The target was a winged helix-turn-helix protein from Halomonas.

Target sequence: MKKRFVAPLTEPEQQTLTSAYHHGEKRALRRRAHAILLSDQGHTINQISEILQVRRDAVSRWFKQWEVSGFDGLIHSRPSVTKRTGDGNGHTSV

Starting minibinder sequence: SPAEIMARIYRNFLRELRRIADNKSLPARDRIVKLYKLKDEAENAVDASGLSDADAIRLENLIDRDFTAAVRRLFREHAEEERRAAQ

Backbone model:
């Protein structure tokens, strides 16, 4: 079975996420940053869900928000709703 | 008490969730945006509540369950709206 992980983190990304995990003001930001770091370290979504005591659906959503918006996607939950294509600025994703 | 704090936060979240999700005067995509803002507000309320980490996680998991179900329903409505618009 195929397991889902985040793409390998660059060094700046690791540093930003590590800082957010240790120093993030909000519990939710610390938890989300931790989840991304655990994935980069090779933990599966199931393992992350168990480690952090959060729903698998939440972990999957954080991975998607990270993939779409990087660190900003972890600070605020942002929807991404795909529209029919208009011009080059008509894209919204969850 | 922790139970009263959790109940107050959860009732407010559910009331607003239903109000937003059922507001047929808005396209499904706009309701989804509002639900994501509601989730951020609920998480902020949990952070400000003084709940233990264990109680906060339990409440956030309940909120996430209901949020996820509502957003999935609205994505289905959005897809239906898109099909009608394409006809």
């Amino acid at each position: 079975m195929k397991k889902r992980f985040v793409a390998p983190l660059t060094e700046p990304e690791q540093q930003t996420l590590t800082s957010a995990y240790h120093h993030g003001e909000k519990r939710a930001l610390r938890r989300r940053a931790h989840a991304i770091l655990l994935s980069d370290q090779g933990h599966t979504i199931n393992q992350i869900s168990e480690i952090l005591q959060v729903r698998r659906d939440a972990v999957s959503r954080w991975f998607k928000q990270w993939e779409v918006s990087g660190f900003d996607g972890l600070i605020h939950s942002r929807p991404s709703v795909t529209k029919r294509t208009g011009d080059g600025n008509g894209h919204t994703s969850v | 008490s922790p139970a009263e704090i959790m109940a107050r936060i959860y009732r407010n979240f559910l009331r607003e969730l239903r109000r937003i999700a059922d507001n047929k005067s808005l396209p499904a995509r706009d309701r989804i945006v509002k639900l994501y803002k509601l989730k951020d507000e609920a998480e902020n309320a949990v952070d400000a509540s003084g709940l233990s980490d264990a109680d906060a996680i339990r409440l956030e998991n309940l909120i996430d369950r209901d949020f996820t179900a509502a957003v999935r329903r609205l994505f289905r409505e959005h897809a239906e709206e898109e099909r009608r618009a394409a006809q």

All structures and binding outcomes described here were predicted from models of the complex, and none was measured.

The first step put Arg29Ala, Phe67Ile and Thr68Trp into the binder, and predicted affinity fell sharply. Binder Arg29 had made no steady contact, but in the third helix Phe67 had packed against target Arg61 and Thr68 had hydrogen bonded to it. The variant could not be placed reliably on the target. Reshaping both neighbours of that arginine may have been the cause, though no mutation was tested alone.

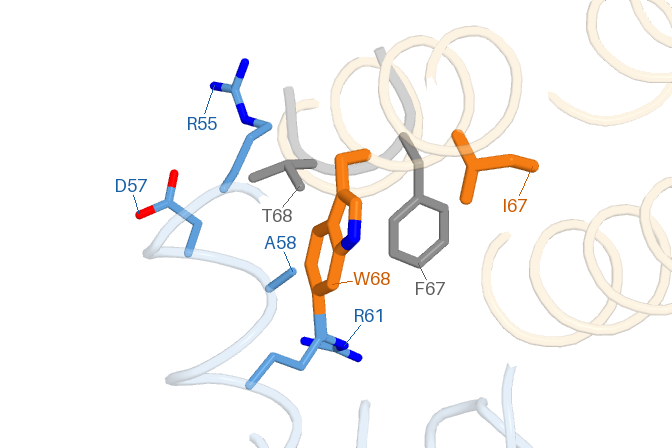
Thr68Trp and Phe67Ile near target Arg55, Asp57 and Arg61, with old side chains in gray, new ones in orange and target residues in blue. Throughout, dashed lines are the polar contacts of just the one model drawn; the description keeps to bonds found in a majority of the models.

The starting binder was next changed by Glu82Phe, and a large impairment of binding was predicted. Glu82, late in the binder's third helix, had formed a salt bridge with target Arg84, which phenylalanine cannot make. With no dependable model of the new complex, it was unclear whether the lost charge or the added ring mattered.

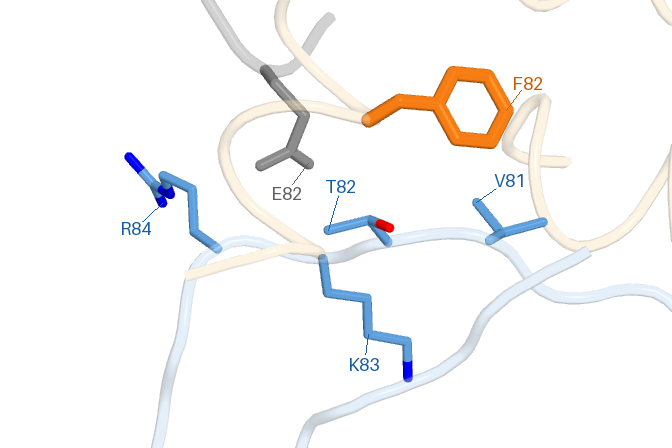
Glu82Phe laid onto the earlier pose, near target Val81, Lys83 and Arg84.

Versus the starting design, the Asp40Tyr variant was predicted to bind about equally well. In the binder's second helix, Asp40 had hydrogen bonded to both the side chain and backbone of target Ser77. The variant sat differently, with the tyrosine against target Arg31, His34, Leu52 and Gln53 and hydrogen bonded to His34. One arrangement had apparently been traded for a comparable one, and Asp40 was kept.

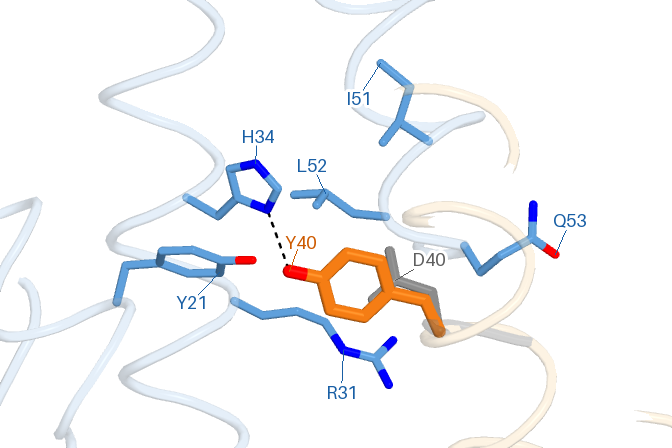
Asp40Tyr with the old binder laid onto the new pose, near target Arg31, His34, Leu52 and Gln53.

The modelled interaction made by the Lys39Leu variant gained strength over the starting design. Lys39, in the binder's second helix, had held a positive charge close to target Arg61, whereas leucine only grazed Arg61 and Ser77. The benefit therefore probably came from relieving repulsion. Binder Asp40 gained packing on target His76, and binder Asp64 came against target Ala58 and near the like-charged Asp57. The hydrogen bond from binder Thr68 to target Arg61 and the bridge from binder Glu82 to target Arg84 were lost, so neither seemed essential. This became the best design so far.

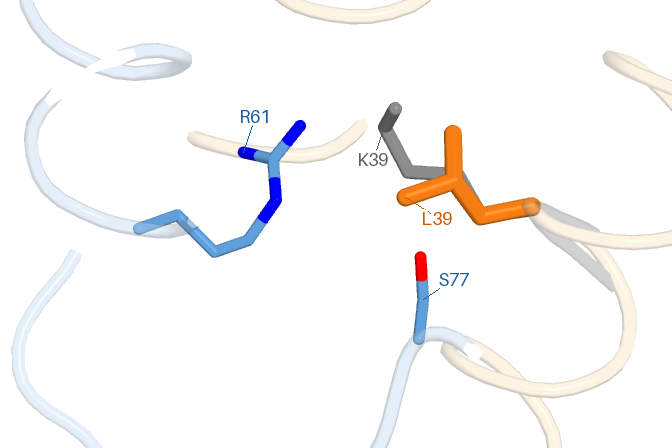
Lys39Leu beside target Arg61 and Ser77.

When Asp40Gln, Arg65Gln and Phe75Leu went into that design, computed affinity dropped steeply. Binder Asp40 had engaged target His76 and Ser77, while binder Arg65 and Phe75 had rested on target Arg55 and Thr92, respectively. The variant had no trustworthy pose, and the loss could not be divided among these sites.

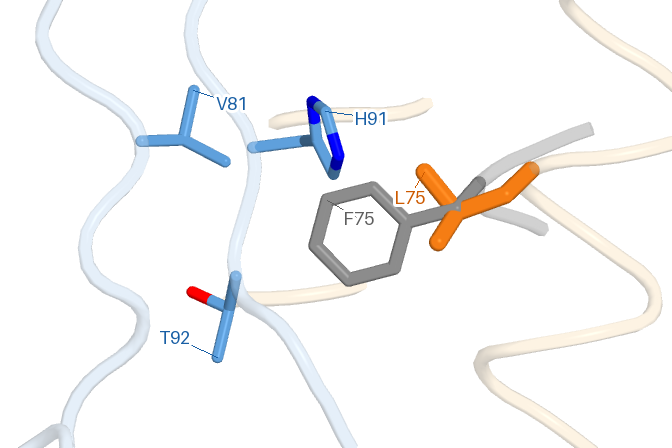
Phe75Leu laid onto the earlier pose, near target Val81, His91 and Thr92.

Changing the binder by Leu39Phe had no net effect on predicted binding. The larger ring packed against target Arg61 and Ser77, which leucine had only brushed, but the neighbouring contacts that binder Asp40 and Asp64 had picked up with Lys39Leu disappeared. Shedding the positive charge here seemed to matter more than filling the space. Leu39 stayed.

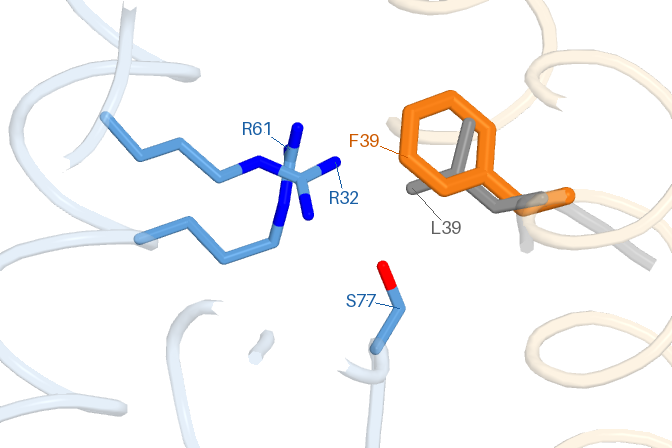
Leu39Phe near target Arg32, Arg61 and Ser77.

Versus the best design so far, the variant with Glu43Asp, Val46Trp and Phe67Ser was predicted to be a much weaker binder. Binder Glu43 had formed a salt bridge with target Arg32, binder Val46 had lightly touched target Arg27, and binder Phe67 had packed on target Arg61. No credible complex emerged. A shorter acid, a bulky tryptophan or the loss of an aromatic face could each have contributed.

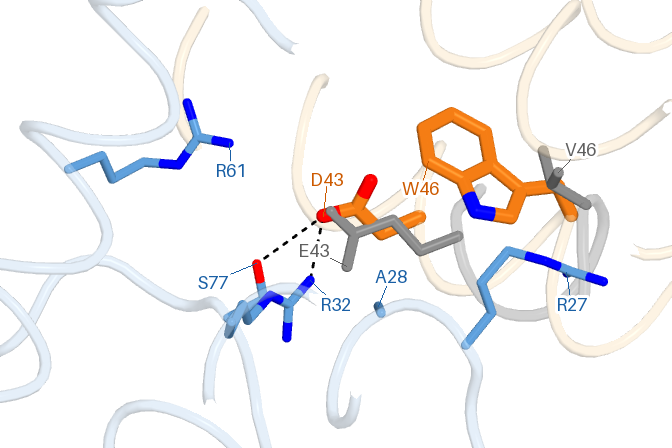
Glu43Asp and Val46Trp near target Arg27, Ala28 and Arg32.

The modelled interaction of the Arg72Tyr variant roughly kept the strength of the best design so far. Arg72, in the binder's third helix, had paired with target Asp57 and packed on Val94, while tyrosine made only glancing contact with target Ser60 and Arg61. The pose shifted, bringing binder Val33 against target Val81, and binder Tyr36 and Leu39 against target His76. Binder Tyr36 left target Ser77 and Arg78, and binder Asp40 lost a hydrogen bond to Ser77. Gains and losses may have cancelled, and Arg72 was retained.

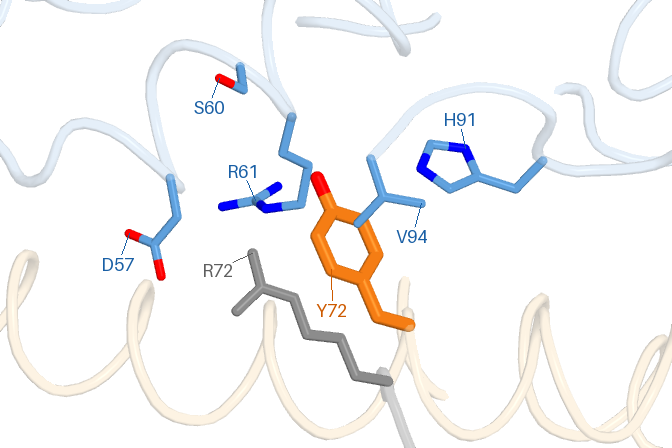
Arg72Tyr near target Asp57, Ser60, Arg61 and Val94.

With Arg29Lys, Asp53Gln and Glu60Gln in the binder, expected affinity fell a long way. Binder Arg29 had no steady partner, but Asp53 and Glu60 in the third helix had formed salt bridges with target Arg27 and Arg31, respectively. Glutamine can hydrogen bond but carries no charge, so neutralizing the acids facing this basic helix plausibly explained why no reliable pose was found.

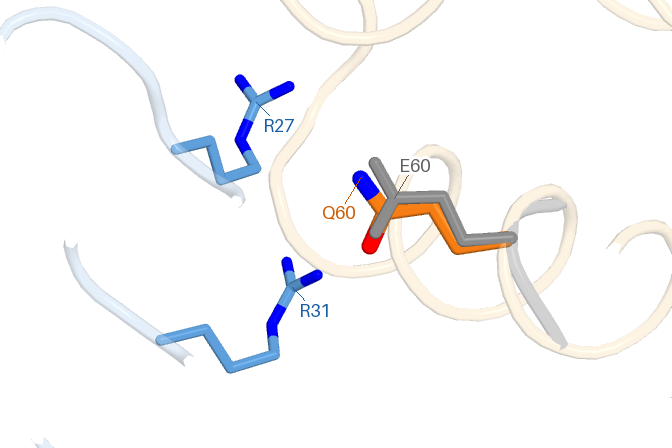
Glu60Gln laid onto the earlier pose, near target Arg27 and Arg31.

The binder was then changed by Asp47Arg, Arg65Asp and Arg72Met, and predicted binding was severely impaired. Binder Asp47 had packed on target Lys26 and Arg27 and hydrogen bonded to the Arg27 backbone, so an arginine there risked repulsion. The other mutations replaced the side chain lying on target Arg55 and the one paired with target Asp57. The new complex was too uncertain to show which mattered most.

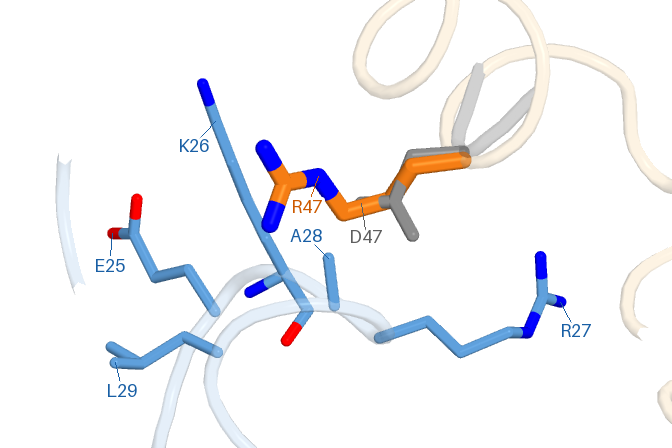
Asp47Arg laid onto the earlier pose, near target Lys26, Arg27 and Ala28.

Compared with the best design so far, the variant with Asn61Leu, Asp64Gln and Glu82Asn was expected to bind far more weakly. Binder Asn61 had hydrogen bonded to the backbone of target Gln53 and Arg55, and binder Asp64 had formed salt bridges with target Arg55 and Arg61. Binder Glu82 no longer had a steady contact. A leucine side chain cannot make those hydrogen bonds, nor glutamine those bridges, which together may explain the lack of a convincing pose.

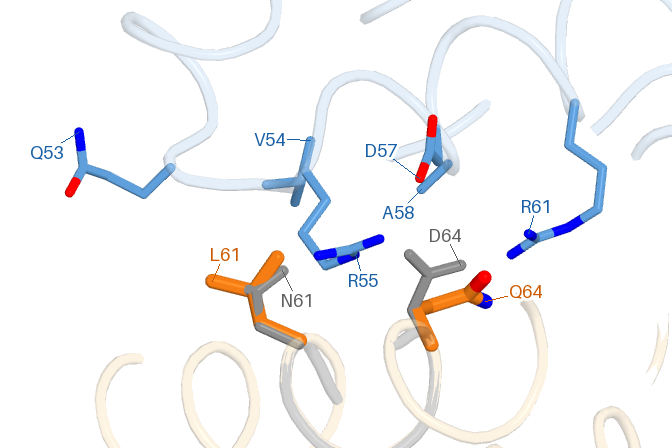
Asp64Gln and Asn61Leu laid onto the earlier pose, near target Gln53, Arg55 and Arg61.

The computed interaction of the variant with Glu43Arg, Phe75Ser and Glu82His lost a great deal of strength against the best design so far. Binder position 43 now carried the same charge as its former partner, target Arg32, and binder position 75 lost the ring that had rested on target Thr92. Either could have hurt, and the mutation at the unengaged Glu82 could not be ruled out, since the binding geometry was left unresolved.

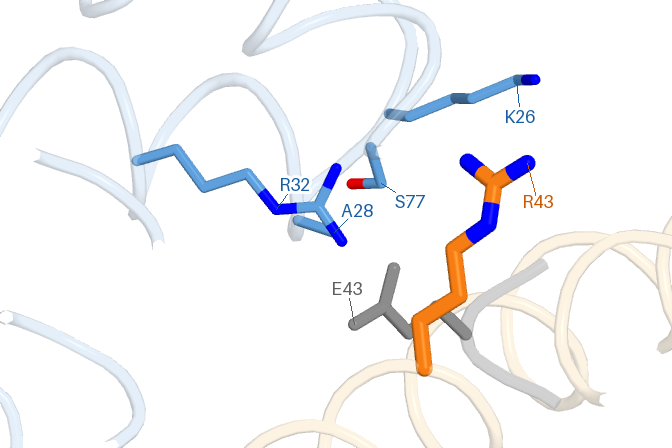
Glu43Arg near target Lys26, Ala28 and Arg32.

When Val71Glu was put into the binder's third helix, predicted affinity rose. Valine had packed on target Val94, whereas glutamate had no steady contact, and binder Phe75 also came away from target Thr92. The contacts did not explain the gain, although extra negative charge may have suited this arginine-rich target at longer range. The mutation joined Lys39Leu in the best design so far.

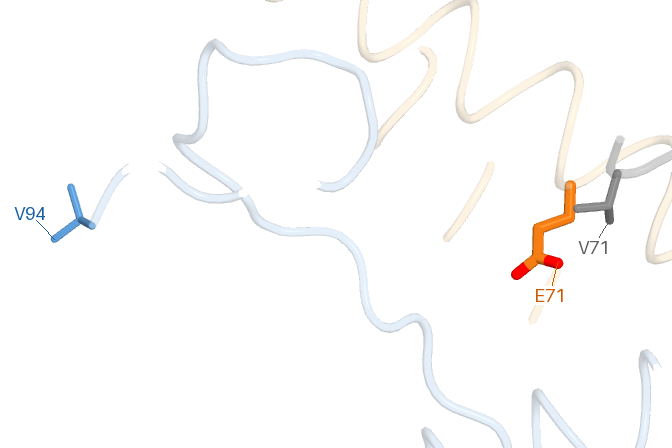
Val71Glu near target Val94.

That design was changed by Arg65Glu, and modelled binding was impaired. Both the old and new binder side chains packed on target Arg55, and the glutamate formed no salt bridge with it. The contacts offered no clear reason, but placing an acid beside a target arginine was evidently not enough. Arg65 was kept.

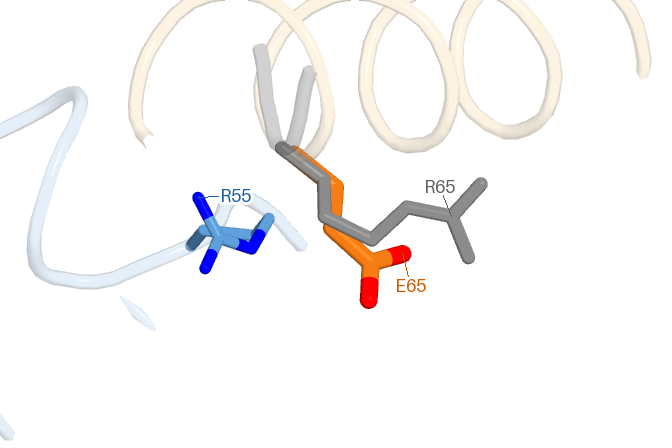
Arg65Glu beside target Arg55.

Versus the best design so far, the variant with Lys24Arg, Glu43Leu and Ile57Thr was predicted to be the stronger binder. Binder position 24, in a loop, had no steady contact with either side chain. Binder Leu43 only skimmed target Ala28 and Arg32, giving up the salt bridge to Arg32. Binder Thr57 kept the isoleucine's packing on target Gln53 and added a hydrogen bond to Arg27. Binder Glu60 gained packing and a salt bridge with that same arginine, while binder Asp64 gained a backbone hydrogen bond to target Arg55 and binder Asp40 left target His76. The richer polar network around Arg27 was a plausible cause, but no mutation could be credited alone. All three were carried forward.

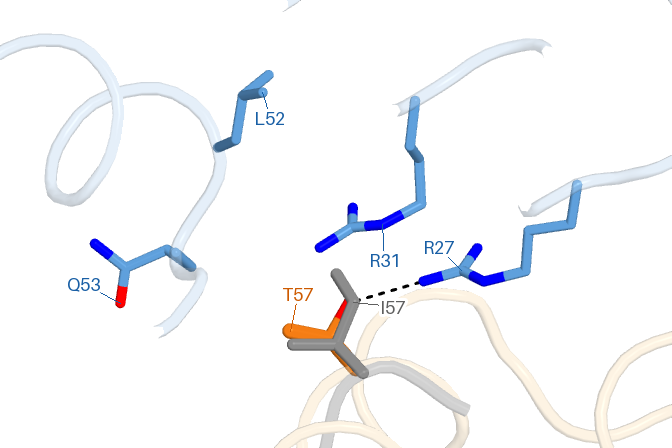
Ile57Thr near target Arg27, Arg31 and Gln53.

The predicted interaction of the Asn61Met variant lost strength against that design. Binder Asn61 had hydrogen bonded to the backbone of target Gln53 and Arg55, whereas methionine only packed on Gln53 and Val54. The backbone hydrogen bond between binder Asp64 and target Arg55 also vanished. In line with the earlier variant containing Asn61Leu, this target loop appeared to need a polar partner for its exposed backbone.

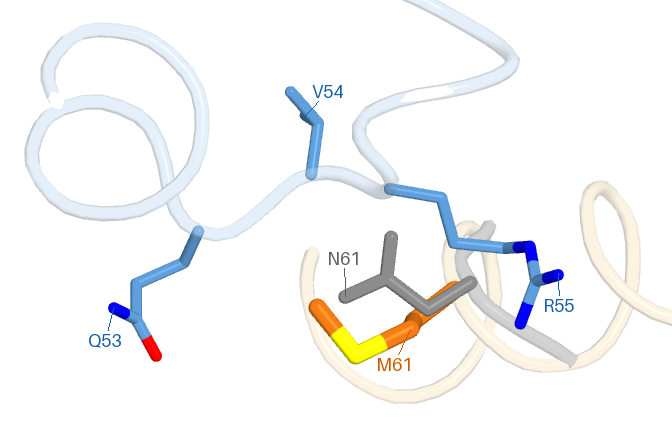
Asn61Met near target Gln53, Val54 and Arg55.

The best design overall carried Lys24Arg, Lys39Leu, Glu43Leu, Ile57Thr and Val71Glu. Its interface was modelled with confidence, and it was predicted to bind far better than the starting design.

Final sequence: SPAEIMARIYRNFLRELRRIADNRSLPARDRIVKLYKLLDEALNAVDASGLSDADATRLENLIDRDFTAAERRLFREHAEEERRAAQ

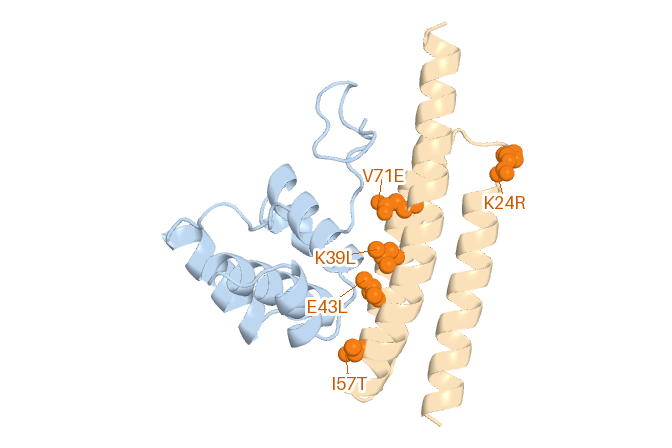
The whole final complex, with the target in pale blue, the binder in pale orange and side chains that differ from the start as orange spheres.

The predictions favored a binder that met the target's arginines with well-placed acids and hydrogen-bonding groups. Binder Asp47, Asp53, Thr57 and Glu60 surrounded target Arg27, with Glu60 also reaching Arg31, and binder Asp64 bridged target Arg55 and Arg61. The case for these side chains rested on modelled contacts and combined mutations. Single mutations supported asparagine at binder position 61, facing the target loop backbone, arginine over glutamate at 65, and an uncharged residue at 39, where leucine and phenylalanine did equally well. They also favored glutamate at 71 without revealing why.

Around this core, binder Ile32, Tyr36 and Asp40 held the target loop from Ser77 to Pro79, binder Phe67 lay on target Arg61, and binder Phe75 lay on target Val81 and Thr92. The rings at 67 and 75 were replaced only in combinations, all of which fared badly. The salt bridges from binder positions 43 and 72 appeared dispensable, though tyrosine at 72 or 40 moved the pose without a gain. The predictions argued against a positive charge at 39, hydrophobic side chains at 61 and phenylalanine at 82, and less directly against neutralizing or reversing the acids that faced target Arg27, Arg31, Arg55 and Arg61.